# Swap by swap: a nanobody against amicyanin

The starting design is a nanobody that sits side-on against amicyanin from Alphaproteobacteria, meeting it mainly through its framework and CDR2. All structures here are computed, and the effect of each swap is inferred from those predictions rather than measured.

Target sequence: MRLISRRTMLAILAGMSFAPAVAARADTQLHVIEIDKMKFGAAPAEIHVGDTIVWKNIDLVKHTATARDGSFDIDLPRKSQDSMIVKTPGTVEVYCRYHPGMIMTLVVTA

Starting nanobody: EVQLVESGGGLVQPGGSLTLSCAASGSISSIYVMAWYRQAPGKKRELVAGIFDDGFPVYADSVKGRFTISRDNAKNSVYLQMNSLRAEDTAVYYCAVRLSSNVRPFHWGQGTLVTVSS

Modelled complex:
């Protein structure tokens, strides 16, 4: 019976990664964009396909969140809210059909 | 620190029902959003349903009409009633909360397994 040499099994933990952080970044996100004083609130910094956007109209007049490219058109009566799931990557201009000066830009990545 | 305790997961037949519950505890002044996410093997963790402090709910398209989210603000608890369950609903379900209206990350629970199988 031959004894195994005292070579310590090299604990090759190379490749033990902190990959858990990557899984957390794959999560779909929930964003809120408020509409007040005839203006859209700030665009979320990172929007990905599959994310949910809640448009919350806290103004006293009706608005819409309408994509210039036609990909969505959401009616928002006064003091109401509605949601959408983001389906198309790219840059989209959003405006209100009742108020020509109400414009914002969303940047969506895949 | 916030702790989230999920319960109600298990094995259920297709077409069956389950209710998931989650209670938030710890240093909590208020909870802006309570949500359920799920992750099936090999897939990203996806939003299933969320509910705001004013009771406004959001749902993923795949669960609309089958799942109902509700919350009890006095108990800092959120519930997911899952009806008409399908094999595709098999996943680990995670409770998640966002404590303020500003752009803050979710706090996550440990998850509860739901298996829909005959």
């Amino acid at each position: 019976m031959r004894l195994i040499s005292r070579r310590t099994m090299l604990a090759i933990l190379a490749g033990m990664s902190f990959a858990p952080a990557v899984a957390a970044r794959a999560d779909t996100q929930l964003h809120v964009i408020e509409i007040d004083k005839m203006k859209f609130g700030a665009a979320p910094a990172e929007i990905h396909v599959g994310d949910t956007i809640v448009w919350k109209n806290i103004d006293l007049v009706k608005h819409t969140a309408t994509a210039r490219d036609g990909s969505f058109d959401i009616d928002l009566p006064r003091k109401s809210q509605d949601s959408m799931i983001v389906k198309t990557p790219g840059t989209v201009e959003v405006y209100c059909r009742y108020h020509p000066g109400m414009i914002m830009t969303l940047v969506v990545t895949a | 620190e916030v702790q989230l305790v999920e319960s109600g997961g298990g094995l259920v037949q297709p077409g069956g029902s389950l209710t998931l519950s989650c209670a938030a505890s710890g240093s909590i002044s208020s909870i802006y959003v309570m949500a359920w996410y799920r992750q099936a093997p090999g897939k990203k963790r996806e939003l299933v349903a969320g509910i705001f402090d004013d009771g406004f709910p959001v749902y993923a398209d795949s669960v609309k009409g089958r799942f109902t989210i509700s919350r009890d603000n006095a108990k800092n608890s959120v519930y997911l009633q899952m009806n008409s369950l399908r094999a595709e609903d098999t996943a680990v379900y995670y409770c998640a909360v966002r404590l303020s209206s500003n752009v803050r990350p979710f706090h996550w629970g440990q998850g509860t397994l739901v298996t829909v199988s005959s």

Numbering runs sequentially along each chain, not by an antibody scheme. The nanobody's framework residues Y37, R45 and L47 hydrogen-bond to target T28, while R45 and D61 form salt bridges with target D27 and K87, respectively. In CDR2, F52 and F56 lie across the target's strands, and in CDR3, R98 reaches the backbone of target L30. Each design is made from, and compared with, the best so far, called the baseline.

## P105D

P105, in the binder's CDR3, has no lasting contact with the target. Is complex formation predicted to be favoured or disfavoured by aspartate here?

Result: Favoured, and P105D enters the baseline. D105 makes no lasting contact either, so the gain may be indirect, perhaps through loop shape or charge.

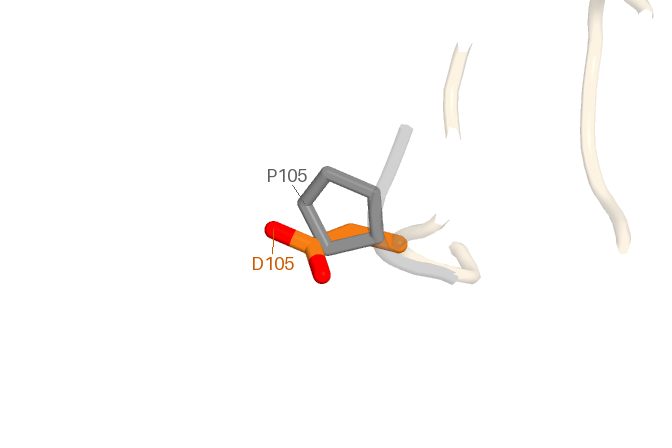
P105D is shown with the old side chain gray and the new one orange; target residues, blue in other close-ups, are too distant to draw. In every panel, a dashed line is a polar contact in that particular model; only those that persist from model to model count as bonds in the text.

## F56M and R98T

Binder F56 rests on target V54, Q81, D82 and S83, and binder R98 hydrogen-bonds to the backbone of target L30. Is the F56M, R98T design expected to keep, gain or lose binding?

Result: Likely to lose a great deal. No reliable bound arrangement emerges, and the effects of losing the ring and the long hydrogen-bond donor cannot be separated.

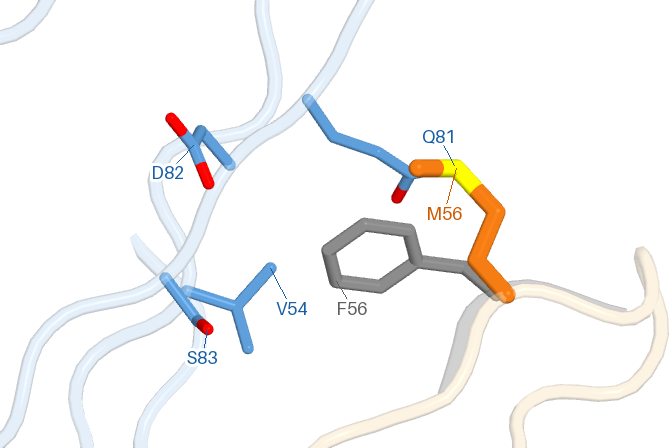
F56M is overlaid on the earlier pose beside target V54, Q81, D82 and S83.

## F56L and R98K

Leucine keeps the binder hydrophobic where F56 meets target V54 and Q81 to S83, and lysine keeps R98's charge beside target L30. Are these swaps likely to hurt the interaction?

Result: Yes, they likely hurt it badly. In a shifted pose, L56 touches only target Q81, and K98 meets target L30 without the hydrogen bond. Binder P57 and V58 find new contacts, but the framework's hydrogen bonds to target T28 vanish. Matching general character seems insufficient.

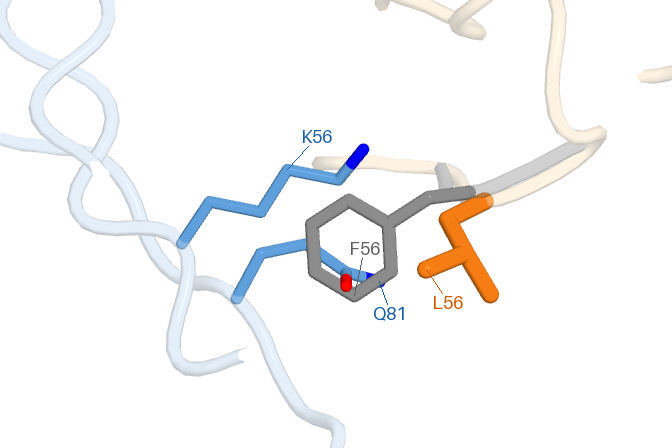
F56L appears in the new pose with target K56 and Q81.

## Y59I and R104Y

Y59 in CDR2 only grazes target I85, as R104 in CDR3 does target Q29. How is a design with isoleucine and tyrosine in their places predicted to fare?

Result: Far worse than the baseline, with no dependable placement on the target. Such faint original contacts do not explain the drop.

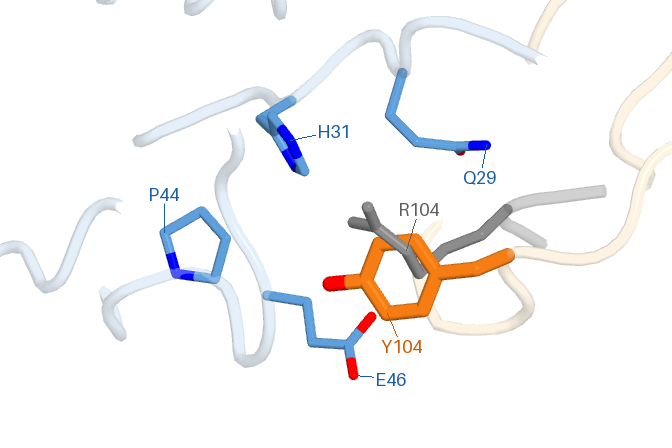
R104Y is shown with target Q29, H31, P44 and E46.

## D54P and F56H

In CDR2, D54 hydrogen-bonds to target Q81, and F56 covers that residue and its neighbours. How does the D54P, F56H design stack up against the baseline on predicted binding?

Result: Far behind it, and its position is uncertain. Proline removes the carboxylate and constrains the backbone, while histidine offers a smaller, more polar ring; either could unsettle CDR2.

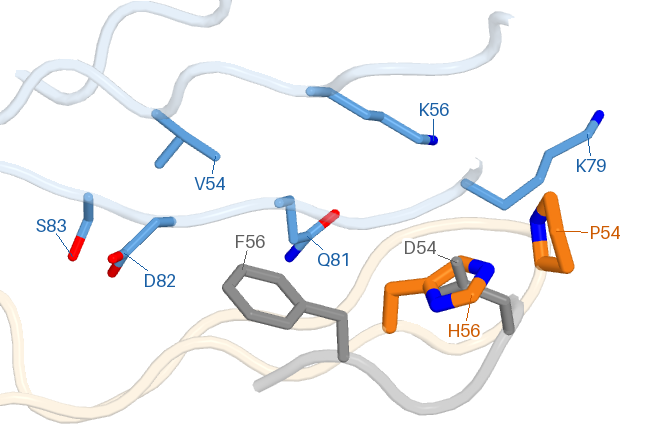
F56H and D54P appear with target V54, K56, K79, Q81, D82 and S83.

## Y32W and F56N

Y32 in CDR1 brushes target V32, while binder F56 spans target V54 and Q81 to S83. Do predictions favour or disfavour the complex with tryptophan at 32 and asparagine at 56?

Result: They strongly disfavour it. W32 reaches target L30, V32 and V54 and hydrogen-bonds to Q81, and binder N56 bonds to target Q81 and D82. However, the nanobody moves: Y37 releases target T28, and L47 and F52 leave target L30. The new contacts apparently cannot repay those losses.

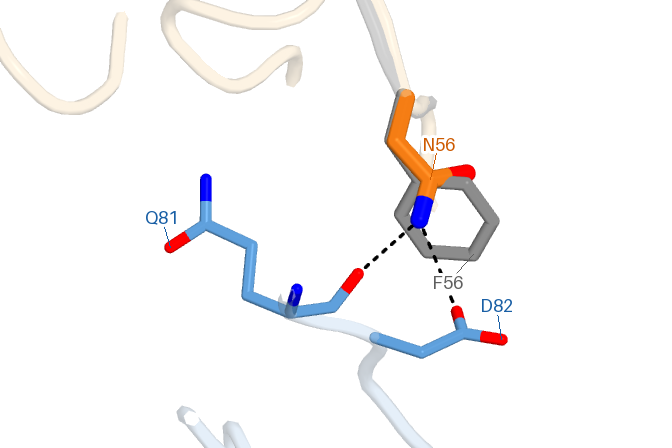
F56N appears in the new pose with target Q81 and D82.

## F52T

F52 in CDR2 covers a hydrophobic patch formed by target L30, V32 and V54. Should we expect F52T to keep, gain or lose binding?

Result: A large loss is expected, and no convincing pose remains. Threonine is probably too short and polar to cover the patch as a phenyl ring does.

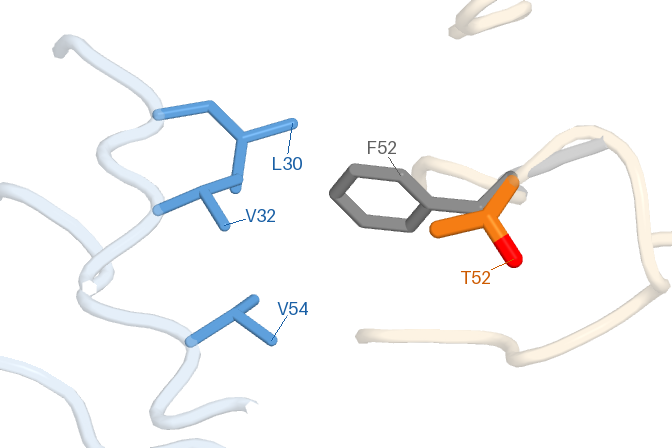
F52T is overlaid on the earlier pose beside target L30, V32 and V54.

## R104T

Binder R104 has only a glancing contact with target Q29. Is a small, neutral threonine likely to hurt the interaction?

Result: No, it probably stays about the same, and the swap is not kept. T104 has no stable partner, while binder R98 gains packing against target L30. The arginine at 104 appears dispensable.

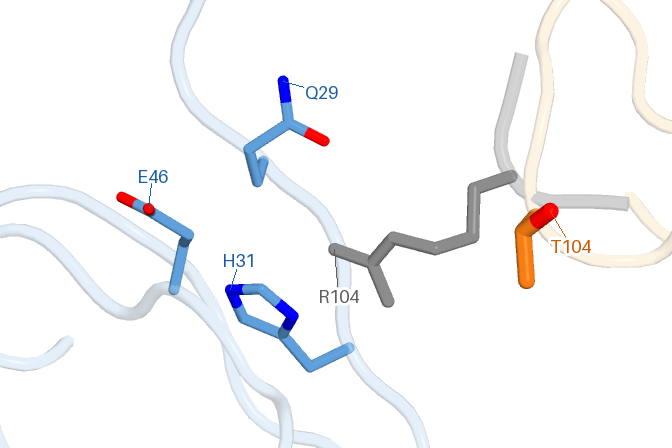
R104T is shown with target Q29, H31 and E46.

## V58Y

V58 in CDR2 sits against target T52, on a strand. How does a design with tyrosine here fare in the prediction?

Result: Much worse than the baseline, without a trustworthy bound position. A plausible reason is that the space suits a compact valine and cannot take an aromatic ring.

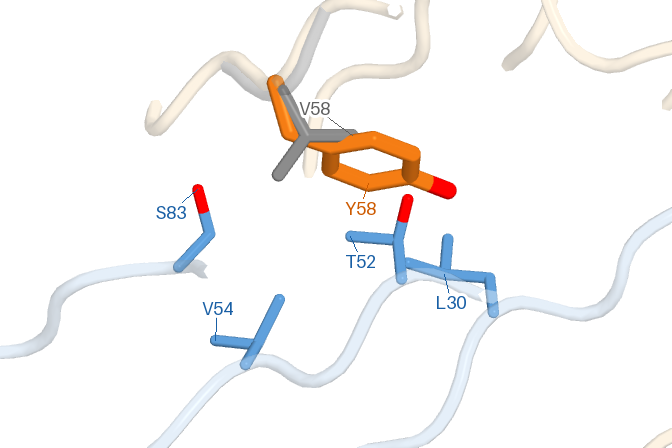
V58Y is overlaid on the earlier pose beside target L30, T52, V54 and S83.

## S30K and R98L

S30 in CDR1 has no regular partner, whereas binder R98 bonds to the backbone of target L30. Where does the S30K, R98L design stand on predicted binding?

Result: Well behind the baseline. Neither new residue engages the target, and binder W108 loses contact with target D27. Leucine's side chain cannot donate a hydrogen bond, a likely cause, though S30K may contribute.

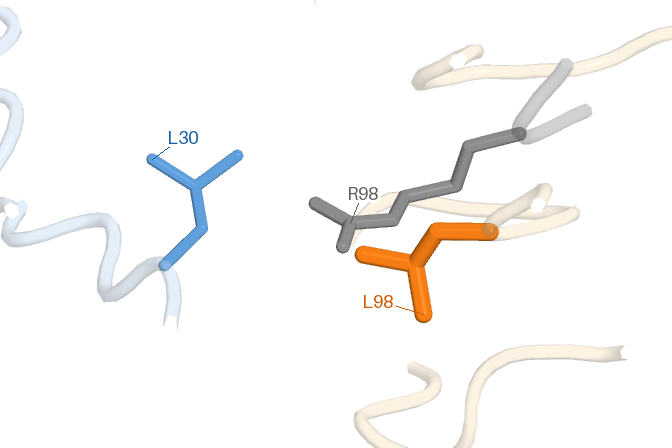
R98L is shown with target L30.

## Y32F

Binder Y32 lightly touches target V32, and phenylalanine removes only its hydroxyl. Is complex formation expected to be favoured or disfavoured?

Result: Strongly disfavoured, even though F32 settles against target V32. The contacts do not explain this; the hydroxyl may help organise the binder's own loops.

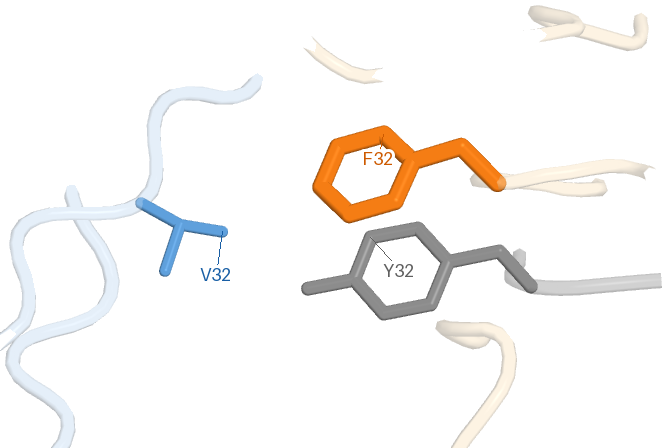
Binder swap Y32F is shown with target V32.

## F56N

Here the only swap puts asparagine in place of binder F56, the ring over target V54 and Q81 to S83. Is this design expected to keep, gain or lose binding?

Result: Likely to lose binding. N56 touches only target Q81 and the pose changes. Despite new contacts elsewhere, binder F52, D54 and D61 lose interactions with target L30, Q81 and I85, respectively. The broad ring may hold CDR2 in register across the strands.

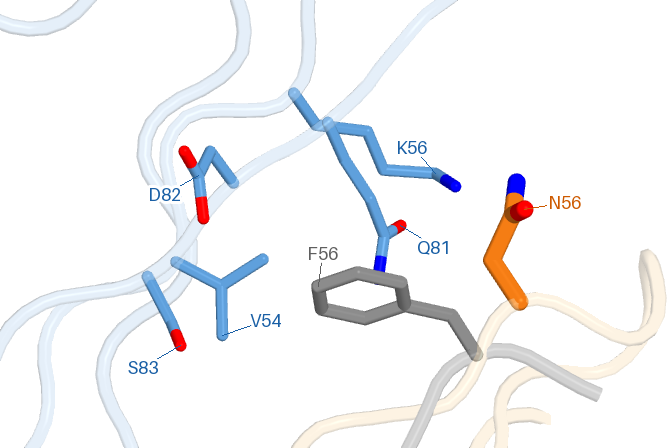
F56N is shown with target V54, K56, Q81, D82 and S83.

## F52P and R98K

Binder F52 lies on target L30, V32 and V54, and binder R98 bonds to that leucine's backbone. Are proline at 52 and lysine at 98 likely to hurt the interaction?

Result: Yes, severely, in a prediction that cannot place the nanobody reliably. Losing the ring could suffice, judging by F52T, but lysine's share is unknown.

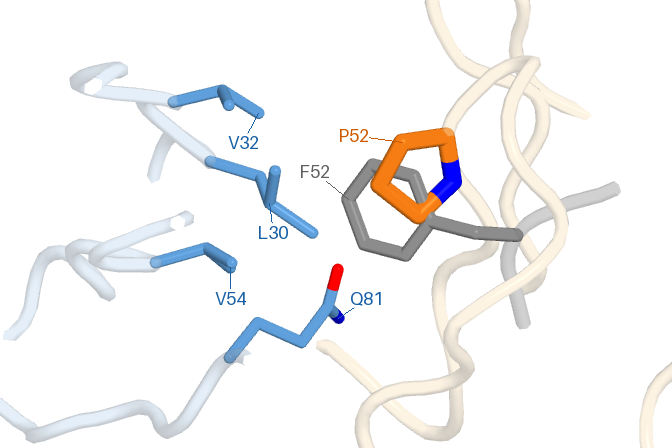
F52P is shown with target L30, V32, V54 and Q81.

## V58Q and R104T

Binder V58 leans on target T52, and binder R104 skims target Q29. How is the V58Q, R104T design predicted to fare against the baseline?

Result: Far worse, with no well-defined pose. Since R104T alone changes little, suspicion falls on glutamine, which, like tyrosine, is larger and more polar than valine.

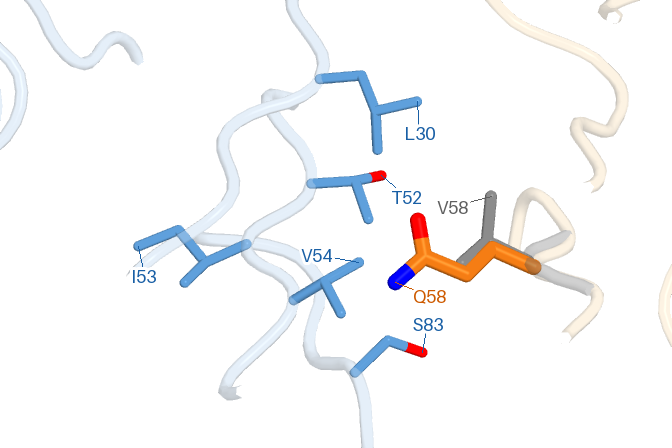
V58Q is overlaid on the earlier pose beside target L30, T52, I53, V54 and S83.

## V103L

V103 in CDR3 makes no persistent target contact. How does a design with the slightly larger leucine stack up on computed binding?

Result: Behind the baseline. L103 makes no persistent contact either, so the interface offers no direct explanation.

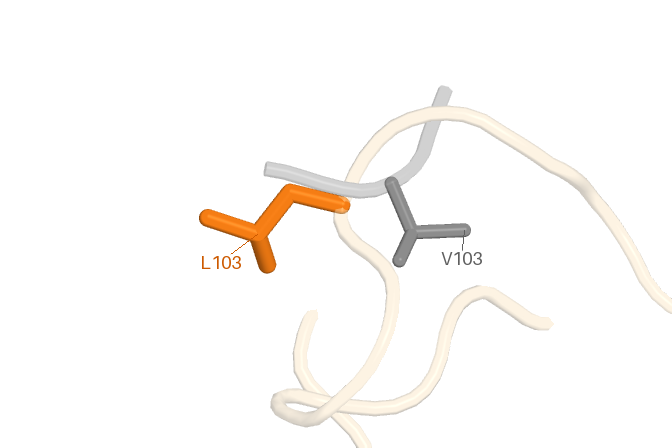
V103L is shown with no target residue near enough to draw.

## S101K and F106W

Neither S101 nor F106, both in CDR3, steadily touches the target. Is the modelled complex favoured or disfavoured by lysine at 101 and tryptophan at 106?

Result: Favoured, and both swaps join P105D in the baseline. K101 forms a salt bridge with target E34, and W106 rests against target L30. The larger side chains seem to bring matching charge and hydrophobic surface within reach, though neither can be credited alone.

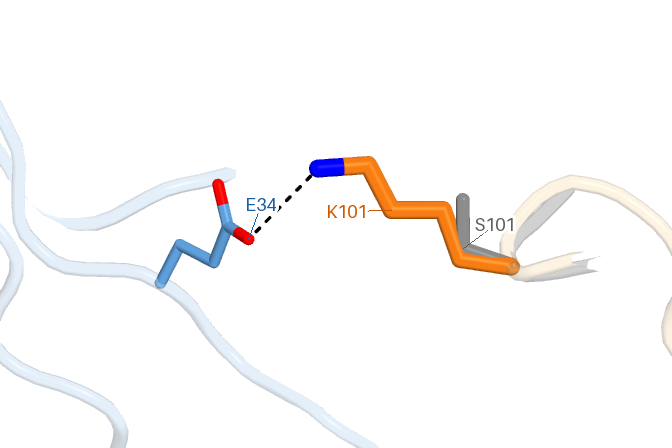
S101K appears in the new pose with target E34.

## Y32V and K101H

Binder Y32 grazes target V32, and binder K101 now pairs with target E34. Is the Y32V, K101H design expected to keep, gain or lose binding?

Result: Likely to lose heavily. Neither replacement holds a target contact, and binder K44 and R45 let go of target A26. Histidine, shorter and mostly neutral, probably cannot sustain the salt bridge, but losing the tyrosine may matter as much.

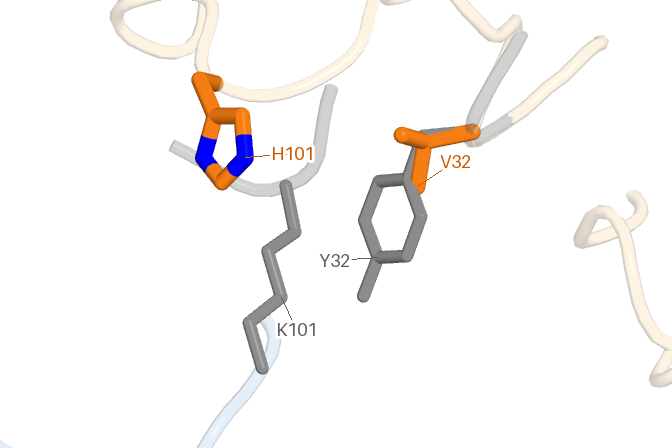
K101H and Y32V appear in the new pose, with no target residue near enough to draw.

## V58L and R98Y

Binder V58 contacts target T52, and binder R98 bonds to the backbone of target L30. Are leucine at 58 and tyrosine at 98 likely to hurt the interaction?

Result: Yes, the predicted harm is large. L58 meets target V54 instead, and Y98 finds no stable partner. As the pose slides, binder F52, D54 and F56 lose interactions with target L30, Q81 and V54, respectively. Extra bulk, the missing backbone bond, or both may be responsible.

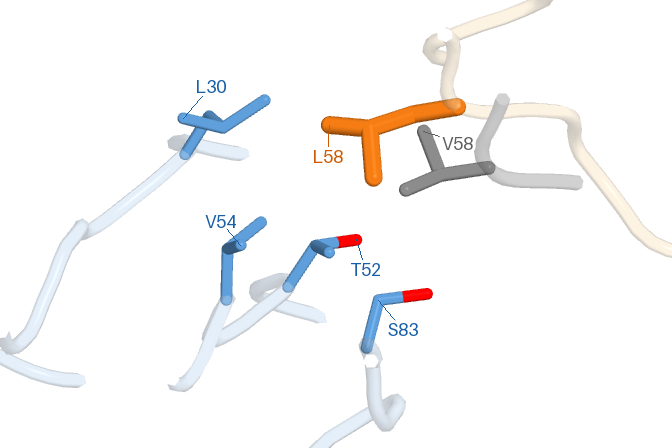
V58L is shown with target L30, T52, V54 and S83.

## What does amicyanin want from a binder?

The best design carries P105D, S101K and F106W. It is predicted to bind far better than the start, with a confidently modelled interface.

Final nanobody: EVQLVESGGGLVQPGGSLTLSCAASGSISSIYVMAWYRQAPGKKRELVAGIFDDGFPVYADSVKGRFTISRDNAKNSVYLQMNSLRAEDTAVYYCAVRLSKNVRDWHWGQGTLVTVSS

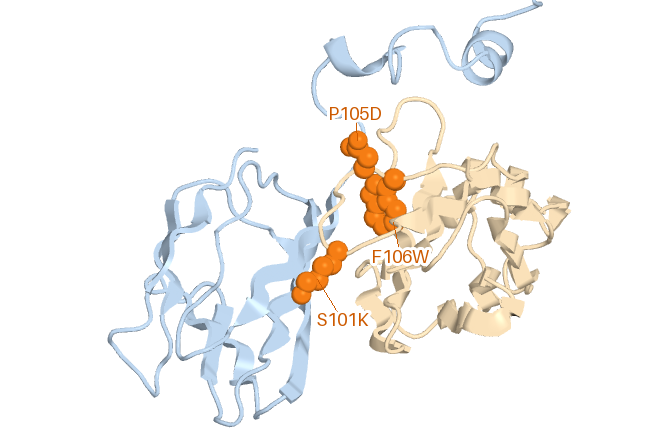
The final complex shows the target in pale blue and the binder in pale orange, with changed side chains as orange spheres.

The predictions favour a framework that grips the target's A26 to T28 loop through Y37, K44, R45, L47 and W108, with binder D61 paired to target K87. On the target's strands, they favour aromatic cover: binder F52 over target L30, V32 and V54, and binder F56 over target V54 and Q81 to S83. Around those rings, the preferred binder keeps a compact V58, D54 bonded to target Q81, and R98 bonded to the backbone of target L30, although D54 and R98 are never swapped alone.

In CDR3, the predictions favour a long positive side chain at 101 facing target E34, together with a large aromatic at 106 against target L30. They also prefer binder Y32, V103 and D105 for reasons the contacts leave open, while position 104 tolerates threonine. They argue against shrinking the CDR2 rings, enlarging position 58, removing the Y32 hydroxyl, or gaining new contacts at the cost of the established pose.